The target was phosphoribosyl-AMP cyclohydrolase, with this sequence: MAFDPATLRYDDRGLIPAIAQDHASGAVLMLAWMNAAAVAATLASGQVTYWSRSRQAFWVKGETSGHRQRLVEMRLDCDRDCLLLLVEQTGPACHTNRQSCFYTALRDGAEAEILAPLA

The starting design was a 90-residue minibinder: SAARLREKQFKDYVMLLRMYESAFLEAEREDDNEEVYRLYRALDEFLGLFEKFVRGGPEPNEEYDRKLREFKREIEEYRRIGEERRRRSQ

Computed backbone of the complex, before any changes:
Amino acid sequence: MAFDPATLRYDDRGLIPAIAQDHASGAVLMLAWMNAAAVAATLASGQVTYWSRSRQAFWVKGETSGHRQRLVEMRLDCDRDCLLLLVEQTGPACHTNRQSCFYTALRDGAEAEILAPLA
Amino acid sequence: SAARLREKQFKDYVMLLRMYESAFLEAEREDDNEEVYRLYRALDEFLGLFEKFVRGGPEPNEEYDRKLREFKREIEEYRRIGEERRRRSQ
């Protein structure tokens, strides 16, 4: 493989933001963070692995819930400091049981929920 | 600094290799043959990326090279186990 995850532009804490997008619907699902090893693990396994800043630990998306993200394609942005993950999402992406973590819109000076929990 | 980032990246790679090994051994204890095989394949691919990281540094690093050799030996045993378990699941 010609690509080395260490060549991405990580921030001062060794992290890069990653946006997950449903590859079929185009829905933006969530944003989370990866270090170089998480990027490598995602490419190697095909299962999206993030780095939890609060827990200082890796997490394989959906390992407990079963709501996994299978990697279809990983894309770099133009500055190599952000990733777009085209994924096949099993079940809801958000821990609130919603399709996306972006379920609250700011409209007319107020918050409005635009996605209901699935079930 | 670049040196500090590289050291952190090395530690992160090692931590994740240990997580994969732990998951592999748990799957083995549970006789989950499909998971054992799947984890070996992921571990082997991940090891390839770790090797690129180690070899891609500005100069050789004996600690990194030693750790790479250690994981290569361990993963060769996991290859044998994973392929054996695949045959039993067919």

All structures and binding effects here were computed, and experiments might show something different.

The first variant carried Leu16Asp, in the binder's first helix, and relative to the starting design it was predicted to strongly disfavor complex formation. Leu16 had rested against the target's Ala37, Ala41 and Phe58, whereas the aspartate variant could not be placed with confidence. Burying a charge among those nonpolar side chains was probably too costly. The starting design remained the template, the best design so far and the basis for the next substitution.

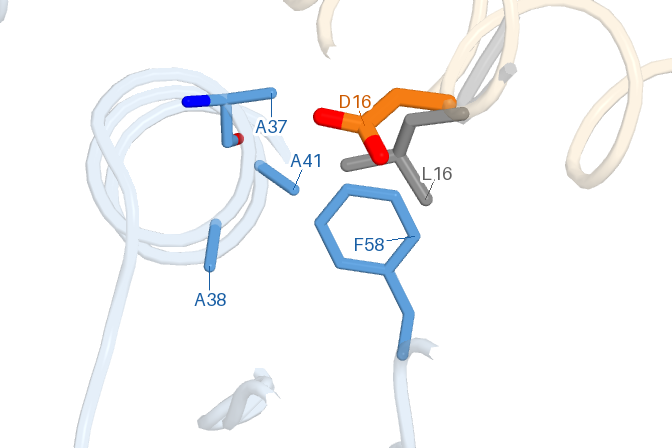
Leu16Asp laid onto the earlier design's pose, with the old side chain in gray, the new one in orange, and target Ala37, Ala38, Ala41 and Phe58 in blue. The close-ups each come from a single predicted structure, whose polar contacts are dashed; the text counts only contacts that most of the models share.

Phe53Arg, in the second helix, greatly hindered predicted binding. Phe53 had only grazed the target's Asp4 and Ala6, yet with arginine no reliable binding arrangement emerged. Such light contacts did not explain the loss, though the ring may have supported the binder's own fold. The template kept Phe53.

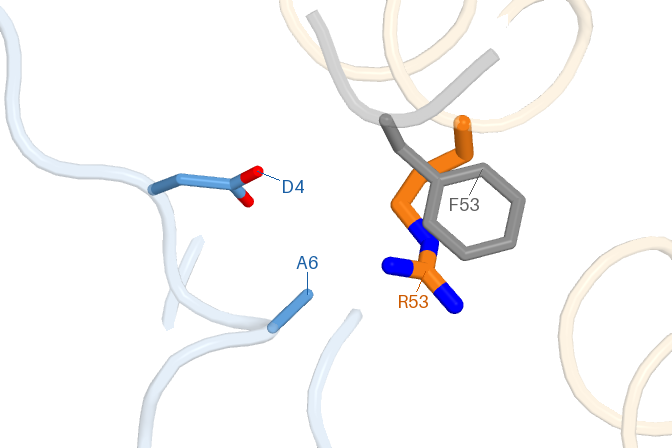
Phe53Arg, with target Asp4 and Ala6.

Carrying Leu49Phe, the design was expected to be a much stronger binder than the template. From the second helix, leucine had leaned on target Ala40, while phenylalanine also reached Pro5, Leu43 and Ala44. The larger ring presumably covered this nonpolar patch more fully. Meanwhile, the binder's Tyr13 took over from its Gln9 against target Ala36. This variant became the template.

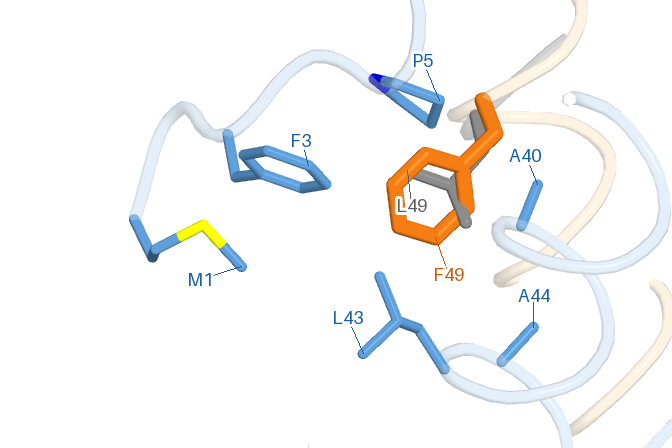
Leu49Phe, with target residues including Pro5, Ala40, Leu43 and Ala44.

Relative to that template, Arg38Ile seemed to disfavor the modelled complex. Arg38, in the second helix, had brushed target Gln47, and isoleucine made no lasting contact, although binder Tyr20 gained a hydrogen bond to target Ser45. A position at the rim, likely open to water, may have suited a charged side chain better. Arginine stayed.

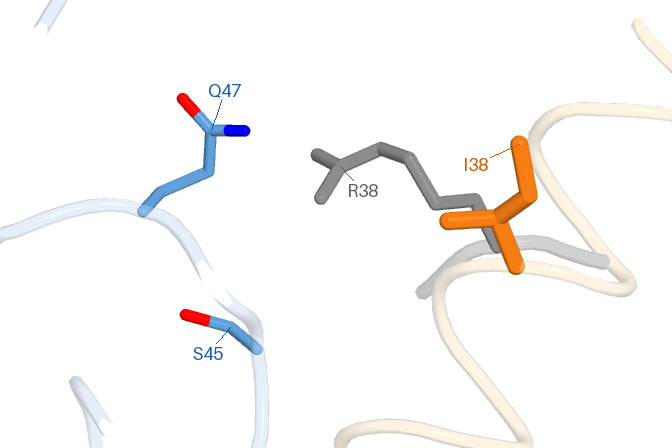
Arg38Ile, with target Ser45 and Gln47.

Ala23Lys, back in the first helix, helped predicted binding. Alanine had no steady partner on the target, but the long, positively charged lysine formed a salt bridge with target Glu63, a plausible source of the gain. Binder Tyr20 also gained a hydrogen bond to target Ser45, while binder Met19 lost contact with target Phe58. The lysine was carried forward.

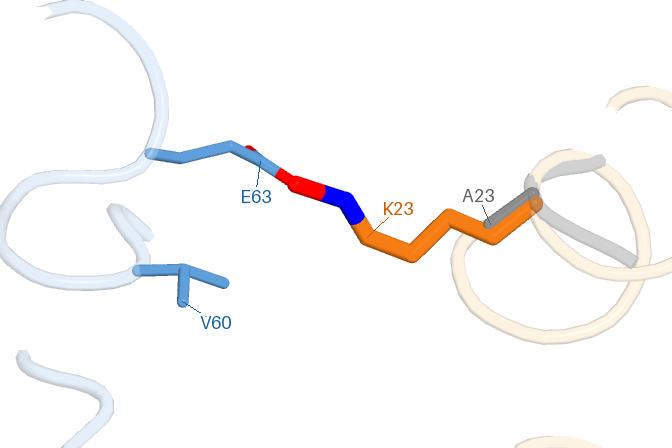
Ala23Lys, with target Val60 and Glu63.

With Leu5Val, the design was expected to bind about as well as the template. Leu5, early in the first helix, had scarcely reached the target's Arg13 and Gly14, and the shorter valine made no steady contact. Binder Tyr13 also slipped off target Ala36, apparently at little cost. The template was unchanged.

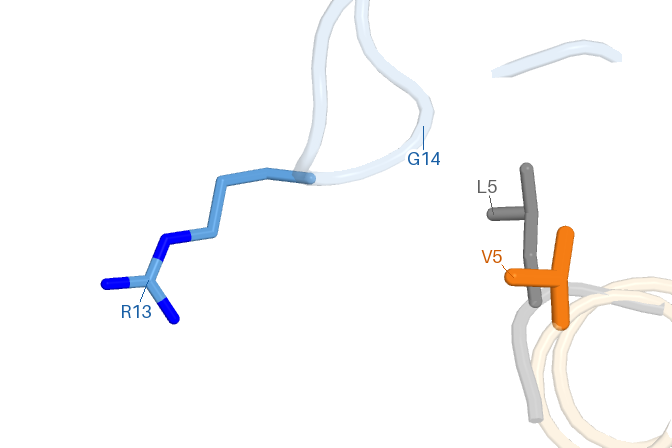
Leu5Val, with target Arg13 and Gly14.

Ala42Val, in the second helix, was predicted to favor complex formation. Both side chains sat against target Ser45, and binder Tyr20 lost its hydrogen bond to that serine, so the contacts offered no clear explanation. Valine's extra methyl groups may simply have made a snugger fit. Val42 joined the template.

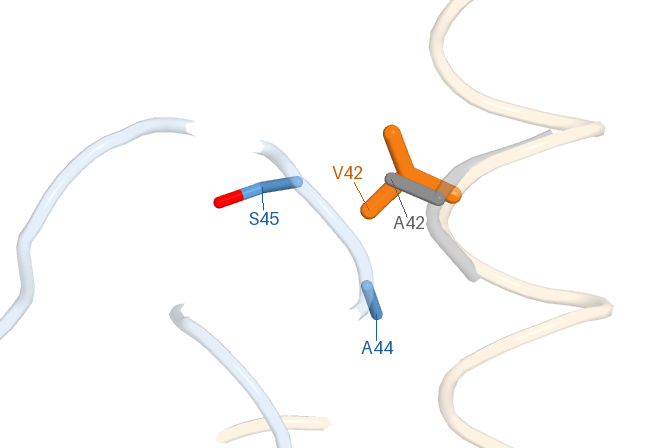
Ala42Val, with target Ala44 and Ser45.

Glu59Gly was essentially binding-neutral in the prediction. This position lay in a binder loop, where neither glutamate nor glycine held any contact with the target, which probably explained why removing a charge and adding flexibility mattered so little. The template retained Glu59.

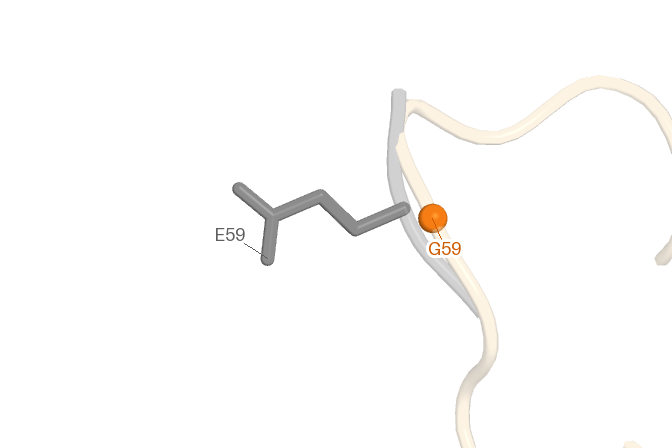
Glu59Gly, with no target residue close enough to be drawn.

Carrying Tyr13Phe, the design was expected to be a weaker binder than the template. Tyr13, in the first helix, had lain against target Ala36 and Ala37. Phenylalanine kept those and added Ala40, but binder Asp12 lost contact with target Phe58, as did binder Tyr20 with target Ala41. The hydroxyl may have helped position the helix, though no hydrogen bond from it to the target appeared. Tyrosine was kept.

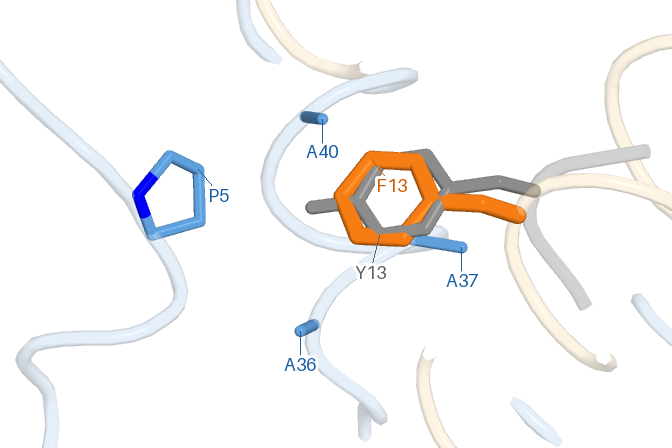
Tyr13Phe, with target Pro5, Ala36, Ala37 and Ala40.

Relative to the template, Arg38Leu appeared to disfavor the computed complex and was set aside. The arginine now lightly touched target Ser45, while leucine found no steady partner. Isoleucine had fared similarly, suggesting that the cost came from trading a long, charged side chain for a hydrophobic one, whatever its branching.

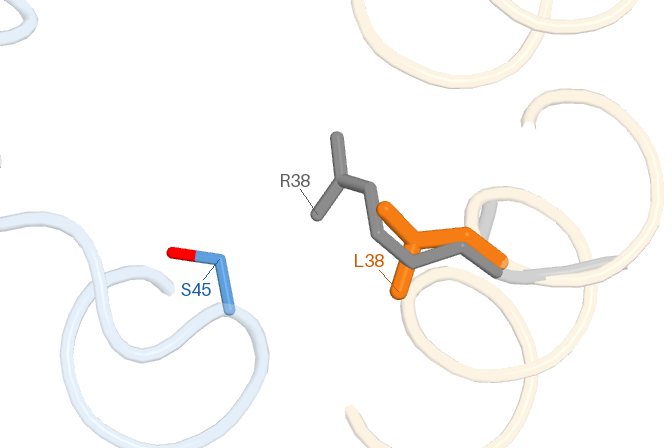
Arg38Leu, with target Ser45.

For this binder, Phe46Ile helped predicted binding. Phe46, in the second helix, had pressed on target Ala40, Ala41 and Ala44, whereas isoleucine only skimmed Ala44. Binder Met19 regained target Phe58, while binder Asp12 and Tyr20 lost their contacts with Phe58 and Ala41, respectively. Alanines offer a shallow surface with little room for a ring, so a smaller side chain may have let the binder settle more comfortably. Ile46 entered the template.

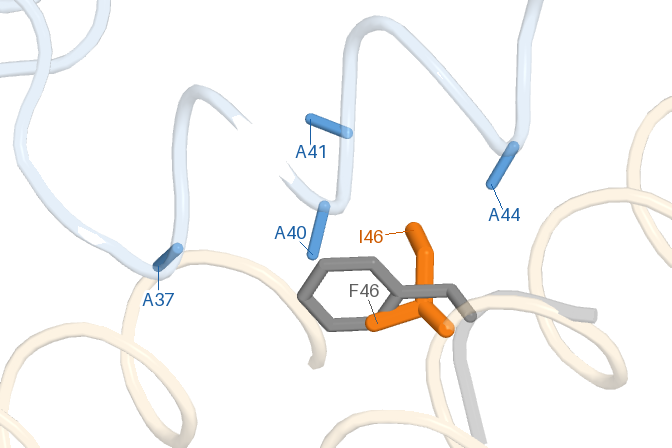
Phe46Ile, with target Ala37, Ala40, Ala41 and Ala44.

With Phe49Ser, the design was predicted to bind more weakly than the template. Phe49 had by now covered target Met1, Pro5, Ala40 and Leu43, but the small, polar serine hardly reached Pro5 and Ala40. Binder Lys52 also lost its hydrogen bonds to the backbone of target Met1 and Phe3. The ring therefore seemed both to fill a nonpolar patch and to steady the target's N-terminus beside that lysine. Phe49 stayed.

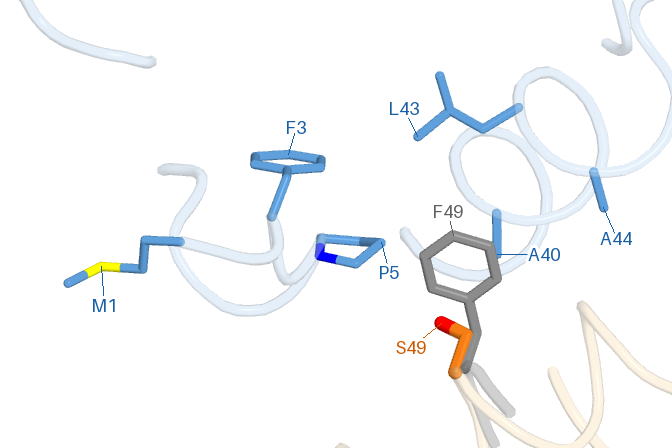
Phe49Ser, with target residues including Met1, Phe3, Pro5, Ala40 and Leu43.

Met15Gly seemed to leave modelled complex formation largely unaffected. Met15, in the first helix, had nestled against target Trp51 and Phe58. Glycine kept only a faint contact with Phe58, and binder Tyr13 came away from target Ala40. Those contacts appeared dispensable here, even though glycine also tends to loosen a helix. With nothing gained, the template kept methionine.

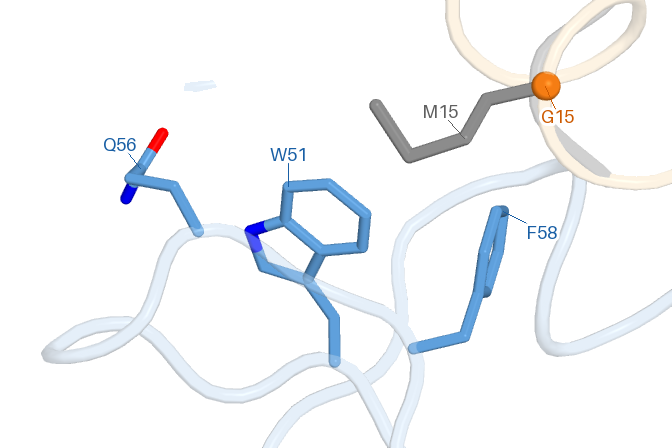
Met15Gly, with target Trp51, Gln56 and Phe58.

Asp12Pro, also in the first helix, hindered predicted binding. The aspartate had hydrogen-bonded to target Asn35, whereas proline touched Asn35 and Trp51 without that bond. Binder Leu5 and Lys8 gained contacts around the target's own Asp12 and Arg13, and binder Met15 lost target Phe58. Proline lacks the backbone NH that a helix uses, so distortion may have added to the cost of the missing bond. The substitution was dropped.

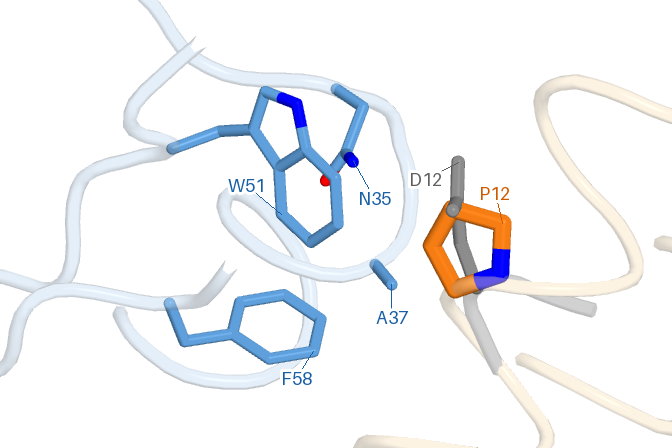
Asp12Pro, with target Asn35, Ala37, Trp51 and Phe58.

Carrying Ile46Leu, the design was expected to bind much like the template. Leucine lay against target Ala40, Ala41 and Ala44, where isoleucine had merely grazed Ala44. The broader contact brought no evident benefit, suggesting that moderate size mattered more here than the amount of surface touched. Ile46 remained.

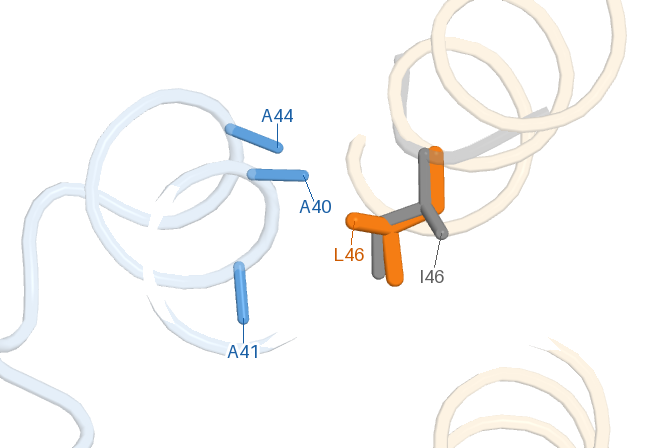
Ile46Leu, with target Ala40, Ala41 and Ala44.

Relative to the template, Ile46Trp was predicted to strongly disfavor complex formation. Tryptophan met target Ala40 and Ala41, but binder Tyr13 lost Ala40, binder Phe49 lost target Met1, and binder Lys52 lost its hydrogen bond to the Met1 backbone. The bulky ring probably wedged the surfaces apart, consistent with the earlier gain from replacing phenylalanine. Isoleucine was kept.

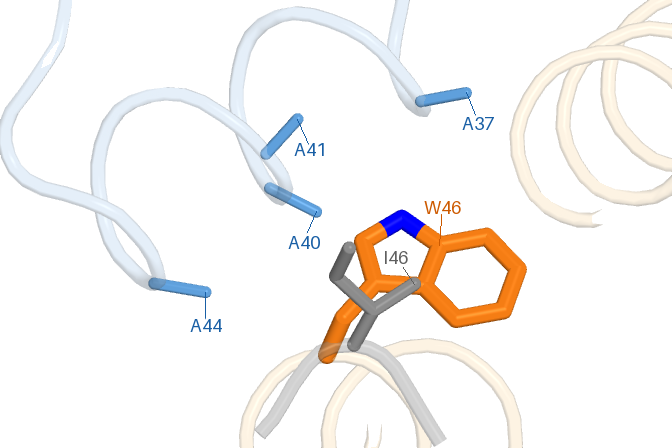
Ile46Trp, with target Ala37, Ala40, Ala41 and Ala44.

The best design overall combined Ala23Lys, Ala42Val, Phe46Ile and Leu49Phe. It had a confidently modelled interface and was predicted to bind far better than the start. Its sequence was: SAARLREKQFKDYVMLLRMYESKFLEAEREDDNEEVYRLYRVLDEILGFFEKFVRGGPEPNEEYDRKLREFKREIEEYRRIGEERRRRSQ

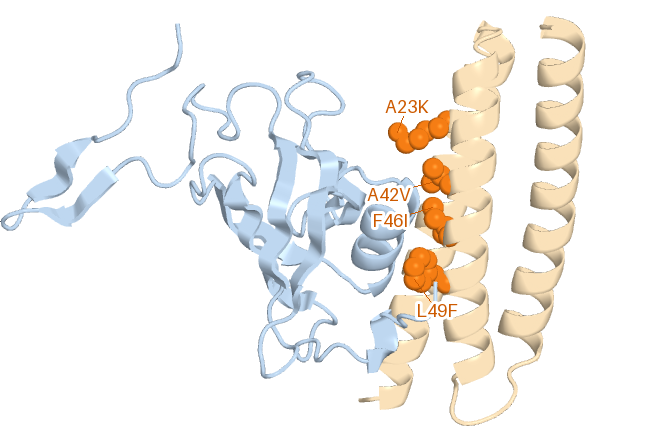
The whole final complex, with the target in pale blue, the binder in pale orange, and side chains that differ from the start as orange spheres.

Taken together, the predictions favored a close nonpolar fit over the target's alanine-rich helix, from Ala36 to Ala44. On the binder, that meant tyrosine at 13, a hydrophobic leucine at 16, valine over alanine at 42, and a medium aliphatic side chain, isoleucine or leucine, at 46. Position 49 did best with an aromatic ring that reached toward the target's N-terminus.

Around that core, the favored design placed polar partners: binder Asp12 with target Asn35, binder Lys23 with target Glu63, and binder Lys52, never itself varied, with the target's N-terminal backbone. Positions 5, 15 and 59 tolerated the substitutions tried.

The predictions argued against aspartate at 16, proline at 12, serine at 49 and aromatic bulk at 46. They also favored keeping the hydroxyl of Tyr13, and keeping Arg38 and Phe53 despite their slight contact with the target.